Researcher: The target is a metal-sensitive transcriptional regulator from the Patescibacteria group: MKKTHKYQLLINRLNRAEGQVRALRESLEKDSIKDCKEFITQIKAARSALKHTSEQYVLMHIKKCQSLPAKKRDEQISEAIKVLASD

The starting design is an antibody Fv, numbered sequentially along each chain: VH: EVQLVQSGAEVKKPGSSVKVSCKASGGTLNYHEVSWVRQAPGQGLEWMGGIFPADGDTNYAQKFQGRVTITADESTSTAYMELSSLRSEDTAVYYCARENSGDPESAFVLASWGQGTLVTVSS VL: NFMLTQPHSVSESPGKTVTISCTRSSGSIYLNLVYWYQQRPGSAPTTVIYRNDKRPSGVPDRFSGSIDSSSNSASLTISGLKTEDEADYYCQSVDFSLDIYVFGGGTKLTVL

How does it sit?

Modeller: The structures and binding effects are all computed, not measured, and may be mistaken. I label binder residues VH or VL; unlabelled ones are the target's.

VH meets the helical stretch from Gln8 to Arg22. VH Asp55 and VH Asp57 form salt bridges with Arg13, while VH Glu33, VH Glu99 and VL Asp99 pair with Arg16. VL CDR1 lies against Lys30, Ser32, Glu38 and Gln42.

Researcher: What happens with VH Tyr31Phe and VH Asp57Gly?

Modeller: Predicted affinity is about the same. In CDR1, VH Phe31 still rests against Thr4, Gln8 and Leu9 and keeps the backbone hydrogen bond to Asn12, so the hydroxyl seems dispensable. VH Gly57 gives up Arg13 and His52, but VH Asp55 takes over the His52 hydrogen bond, perhaps compensating.

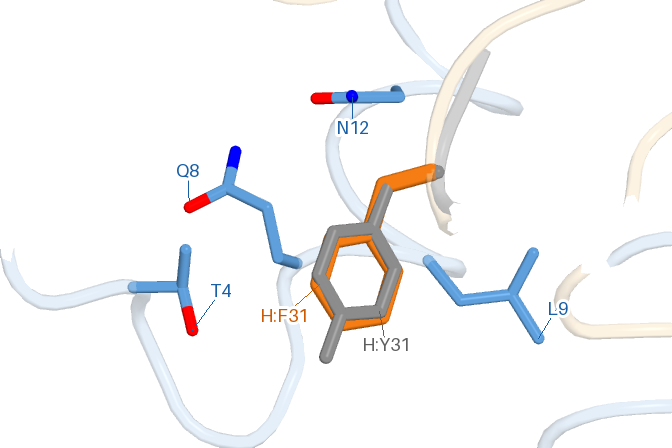
VH Tyr31Phe beside Thr4, Gln8, Leu9 and Asn12, with the old side chain gray, the new orange and target residues blue. Throughout, dashed lines are the polar contacts of just the one model drawn; only those that persist from model to model count as bonds in the text.

Researcher: And VH Asp55Ser with VL Tyr30Phe?

Modeller: The modelled interface holds level. In CDR2, VH Ser55 loses the Arg13 salt bridge, possibly tolerable because VH Asp57 supplies another. VL Phe30 stays on Lys30 and trades Ser32 for Glu26 and Ser27.

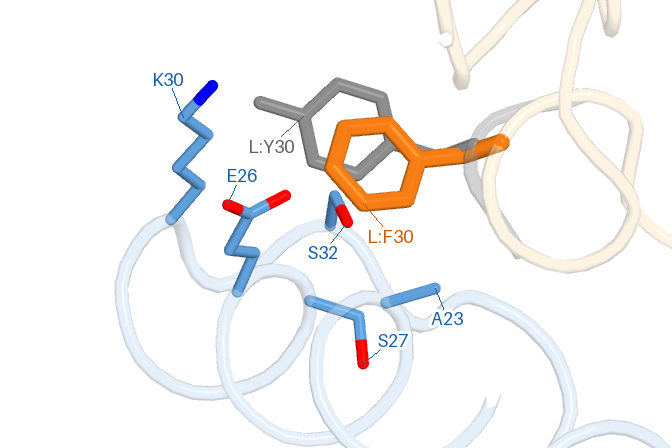
VL Tyr30Phe near Glu26, Ser27, Lys30 and Ser32.

Researcher: What about VH Phe108Leu and VL Asn32Ser?

Modeller: There is little change in predicted affinity. VH Leu108, in CDR3, still meets Arg16 but no longer Gln20, and VL Ser32 drops the hydrogen bond to Gln42. Neither lost contact appears essential.

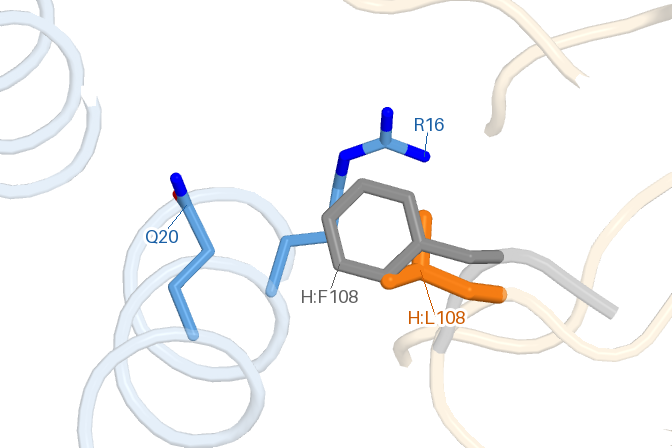
VH Phe108Leu with Arg16 and Gln20.

Researcher: How do VL Phe96Tyr and VL Tyr101Glu fare, both in CDR3?

Modeller: The modelled interface deteriorates. VL Tyr96 lies against Gln20 as phenylalanine does, while VL Glu101 loses tyrosine's faint contact with Arg16 and gains no salt bridge. Placing an acid near an arginine does not guarantee pairing.

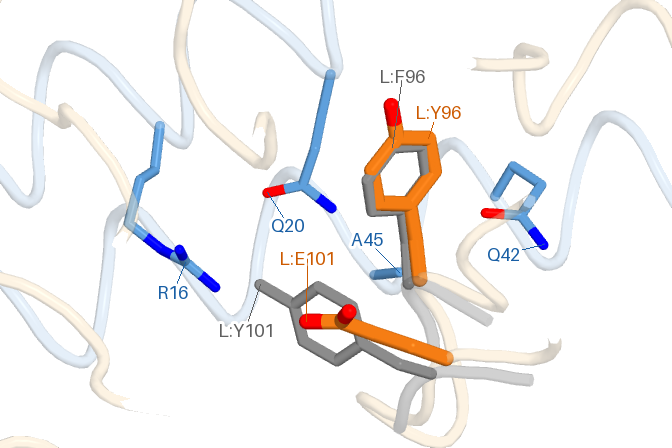
VL Phe96Tyr and VL Tyr101Glu with Arg16, Gln20, Gln42 and Ala45.

Researcher: What does VH Glu99Asp do alone?

Modeller: Predicted affinity is higher, and this candidate replaces the start as the current lead. The CDR3 acid, one methylene shorter, keeps its Arg16 salt bridge without lying against that side chain. Nearby, VH Ser101 gains a hydrogen bond to Asn12, although those to His52 and Gly19 elsewhere disappear. The shorter link may seat the loop better.

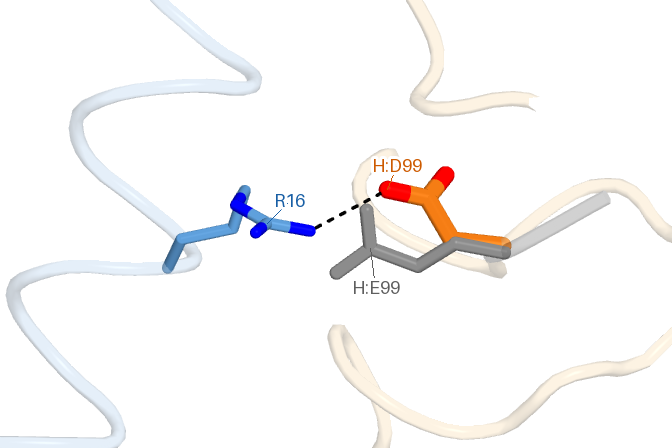
VH Glu99Asp beside Arg16.

Researcher: On that background, what about VL Ser28Val?

Modeller: It leaves predicted affinity essentially unchanged. A backbone hydrogen bond to Glu38 gives way to valine packing against Asp35 and Glu38, and VL Arg24 gains a salt bridge with Glu38. It looks like an even exchange.

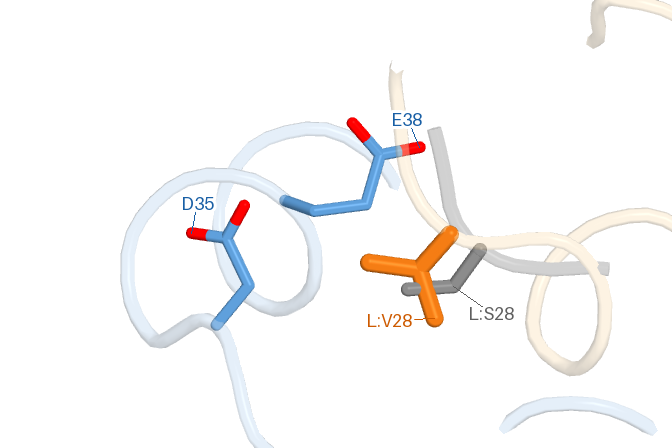
VL Ser28Val with Asp35 and Glu38.

Researcher: And VH Asp57Lys with VH Ser101Tyr?

Modeller: Predicted affinity is lower. VH Lys57 replaces an acid paired with Arg13 with a positive charge that finds no stable partner. VH Tyr101 still touches Asn12 but loses serine's hydrogen bonds to Asn12 and Asn15 and its Arg16 contact. Either substitution could be responsible.

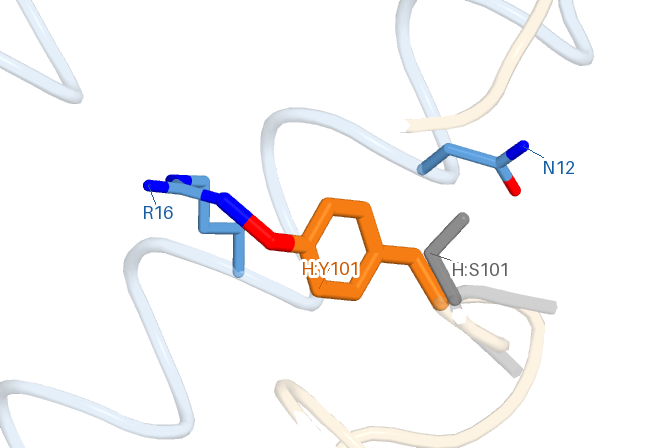
VH Ser101Tyr with Asn12 and Arg16.

Researcher: Suppose VL Phe96Tyr comes with VL Tyr101Gly.

Modeller: The modelled interface deteriorates here too. Gln20 contact persists, and glycine cannot reach Arg16. Both candidates carrying VL Tyr96 also remove the VL Tyr101 ring, so I cannot separate an unwelcome hydroxyl from lost aromatic support.

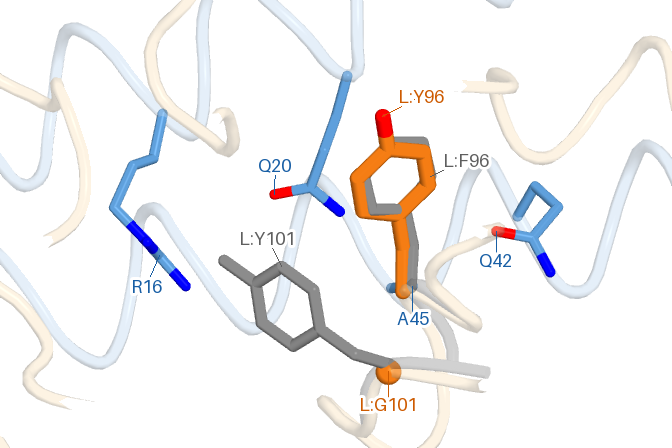
VL Phe96Tyr and VL Tyr101Gly with Arg16, Gln20, Gln42 and Ala45.

Researcher: What of VH Ser101His and VL Ser97Val?

Modeller: This pair lowers predicted affinity. VL Val97 only skims Thr41, Gln42 and Ala45, like the serine it replaces. VH His101 loses both hydrogen bonds and merely brushes Asn12. Together with the tyrosine result, that suggests a ring fits poorly where serine approaches the helix.

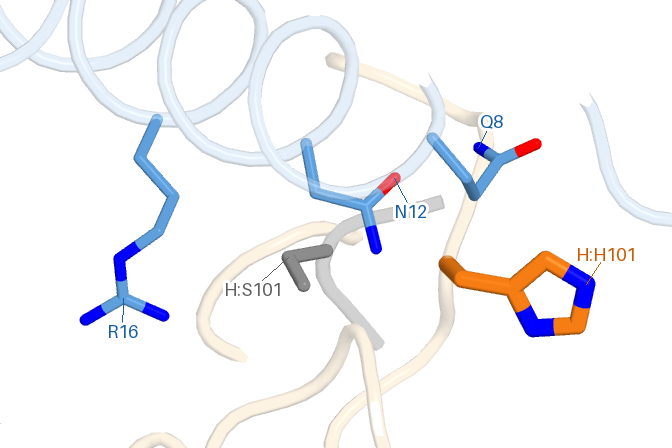
VH Ser101His near Gln8, Asn12 and Arg16.

Researcher: How about VH Glu105Tyr with VL Asp99Pro?

Modeller: The candidate roughly matches the current lead in predicted affinity. VH Tyr105 exchanges a salt bridge with Arg22 for packing, which an aromatic ring can offer arginine. VL Pro99 loses its bridge to Arg16, whose other acidic partners may suffice.

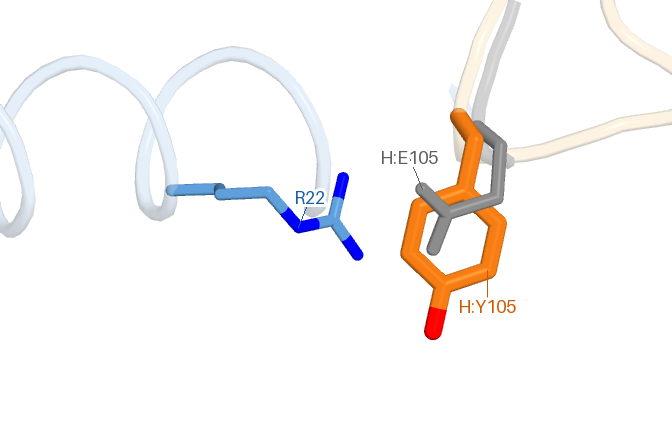
VH Glu105Tyr beside Arg22.

Researcher: And VH Tyr31Leu with VH Ala107Tyr?

Modeller: Predicted affinity is far lower. The binder cannot be placed reliably, so its new contacts are unknown. The substitutions remove the ring lying on Thr4, Gln8 and Leu9 and add bulk where alanine meets Arg16; either might upset the fit.

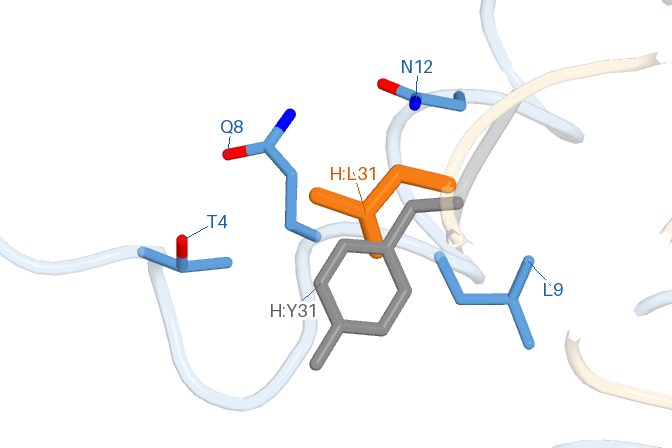
VH Tyr31Leu with Thr4, Gln8, Leu9 and Asn12.

Researcher: What follows from VH Tyr31Pro and VL Tyr30Arg?

Modeller: The modelled interface deteriorates sharply, again leaving the binding geometry uncertain. Proline removes the same aromatic ring and restricts a backbone that bonds to Asn12, while arginine replaces a ring touching Ser32. Both are plausible causes.

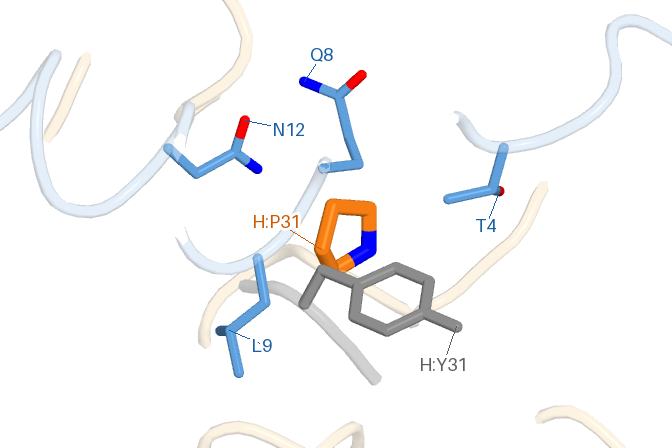
VH Tyr31Pro with Thr4, Gln8, Leu9 and Asn12.

Researcher: What about VH Asp99Glu plus VL Ser28Asp?

Modeller: Predicted affinity is lower. Restoring glutamate keeps the Arg16 bridge, but the hydrogen bond from VH Ser101 to Asn12 disappears, mirroring the earlier shortening. VL Asp28 loses the backbone bond to Glu38 and sets one acid against another, which may add to the cost.

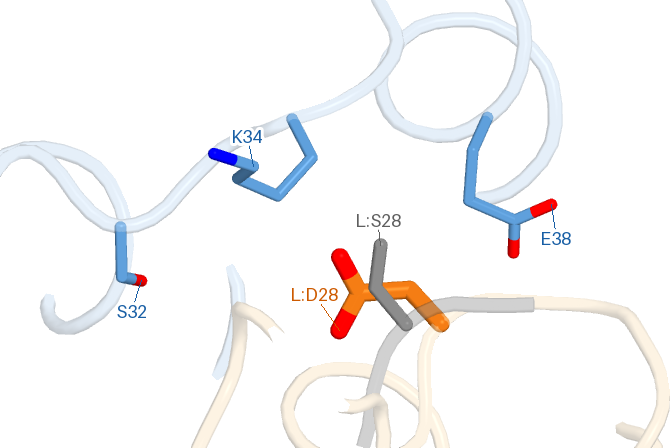
VL Ser28Asp near Ser32, Lys34 and Glu38.

Researcher: And VH His32Tyr with VL Asn32Gln, one in each CDR1?

Modeller: The modelled interface improves, and both join the current lead. VH position 32 only grazes Asn12 before and after, while VL position 32 shifts its faint contact from Glu38 and Gln42 to Ala23. Those contacts explain little. The benefit may be indirect, since VL Ser28 gains a hydrogen bond to Ser32 and VL Leu31 trades Phe39 for Ser27.

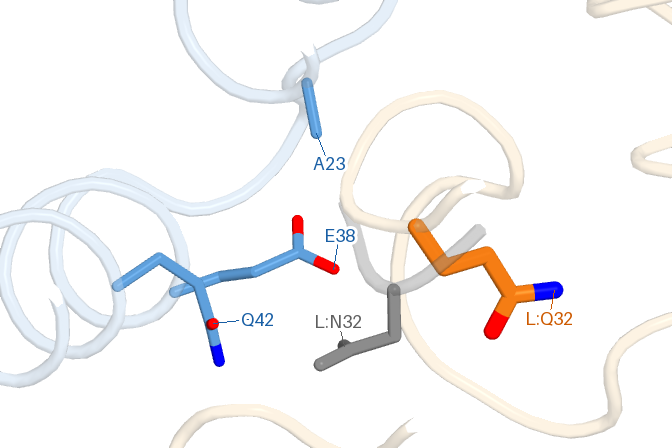
VL Asn32Gln with Ala23, Glu38 and Gln42.

Researcher: From there, what do VH Tyr32Gly and VL Asp99Asn do?

Modeller: They make predicted affinity far lower. VH Gly32 still grazes Asn12, and neutral VL Asn99 loses the Arg16 salt bridge. Since the earlier VL Pro99 candidate tolerates losing that bridge, I suspect glycine loosens VH CDR1, though neither substitution is isolated.

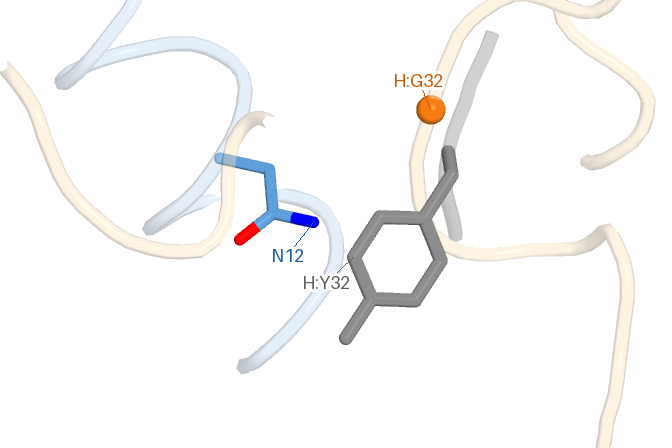
VH Tyr32Gly beside Asn12.

Researcher: How does VH Ala54Tyr with VH Gly102Leu compare?

Modeller: The modelled interface deteriorates. VH Tyr54 keeps the Leu9 contact, and VH Leu102 the backbone bond to Asn15. Elsewhere, however, VH Asp55 leaves Leu9, VL Ser28 loses its Ser32 hydrogen bond and VL Asp99 its Arg16 bridge. The added bulk may shift the binder.

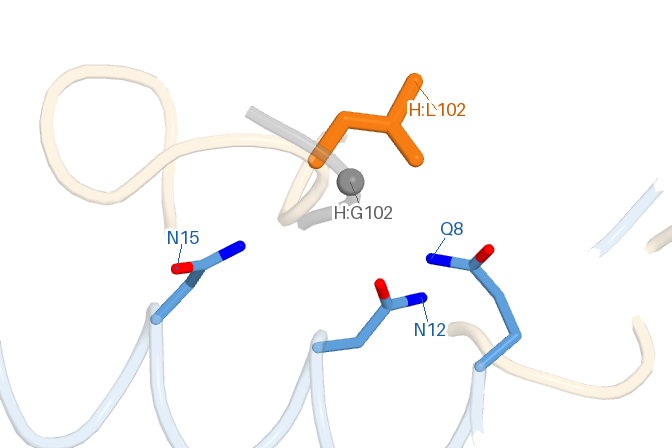
VH Gly102Leu near Gln8, Asn12 and Asn15.

Researcher: And VH Glu33Leu with VH Ala107Pro?

Modeller: Predicted affinity is higher, making this the current lead. VH Leu33 gives up an Arg16 salt bridge, and VH Glu105 loses its bridge to Arg22. VH Pro107 keeps alanine's packing against Asn15 and Arg16, while VH Phe108 gains Gly19, VL Phe96 gains Gln42, and VL Leu31 adds a backbone bond to Gln42. Proline may stiffen CDR3 in a useful shape, but leucine could also contribute.

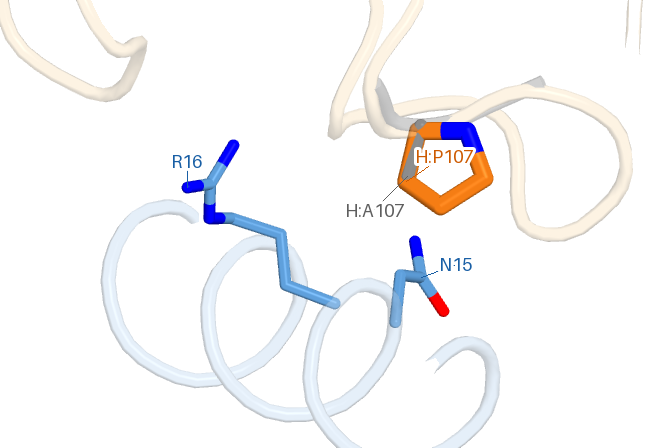
VH Ala107Pro with Asn15 and Arg16.

Researcher: What about VH Phe52Leu and VL Ser28Arg?

Modeller: That candidate has lower predicted affinity. VH Phe52 lies against Arg13 and Arg16, whereas leucine meets Leu9 instead, probably sacrificing favorable contact between ring and arginine. VL Arg28 keeps the backbone bond to Glu38 but loses Ser32. New contacts elsewhere, including a salt bridge from VL Arg51 to Glu26, apparently do not compensate.

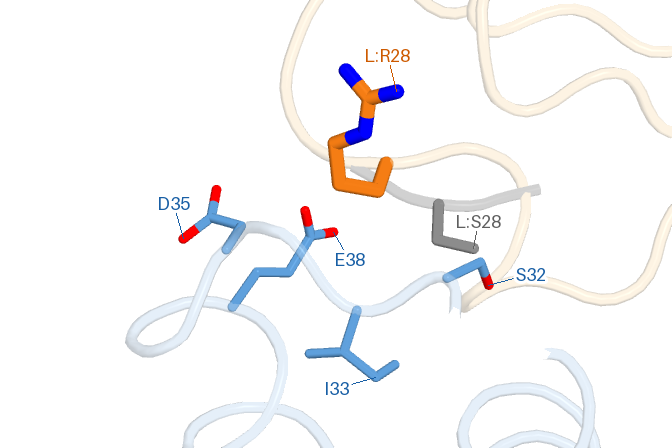
VL Ser28Arg near Ser32, Ile33, Asp35 and Glu38.

Researcher: Which design is best overall?

Modeller: The one carrying VH His32Tyr, VH Glu33Leu, VH Glu99Asp, VH Ala107Pro and VL Asn32Gln. Its interface is confidently modelled, and its predicted affinity is far higher than the start's: VH: EVQLVQSGAEVKKPGSSVKVSCKASGGTLNYYLVSWVRQAPGQGLEWMGGIFPADGDTNYAQKFQGRVTITADESTSTAYMELSSLRSEDTAVYYCARDNSGDPESPFVLASWGQGTLVTVSS VL: NFMLTQPHSVSESPGKTVTISCTRSSGSIYLQLVYWYQQRPGSAPTTVIYRNDKRPSGVPDRFSGSIDSSSNSASLTISGLKTEDEADYYCQSVDFSLDIYVFGGGTKLTVL

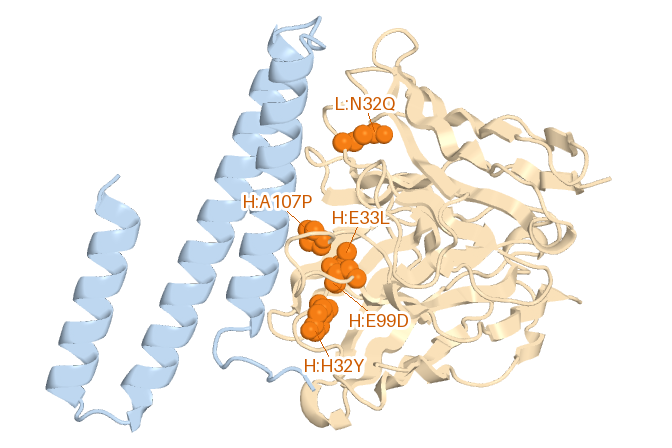
The final complex, target pale blue and binder pale orange, with side chains that differ from the start as orange spheres.

Researcher: What does this target want from a binder?

Modeller: The predictions favor acids and aromatic rings around its arginines. Arg16 pairs with VH Asp99 and VL Asp99 and hydrogen-bonds to VL Tyr101, Arg13 pairs with VH Asp55 and VH Asp57, and VH Phe52 spans both. Geometry seems to matter more than accumulating salt bridges: several appear expendable, and the shorter acid at VH 99 is the only gain traced to a single substitution.

Along that helix, they favor an aromatic at VH 31, a small hydrogen-bonding serine at VH 101 and compact residues at VH 102 and VH 107. Further along the target, VL Ser28 bonds to Ser32 and Glu38, while hydrophobic VL Leu31 and VL Phe96 meet Gln42.

The warnings come from paired substitutions and so are tentative. The predictions argue against rings at VH 101, tyrosine at VH 107 or VL 96, glycine at VH 32, lysine at VH 57, charge at VL 28, and removing the aromatics at VH 31, VH 52 or VL 101.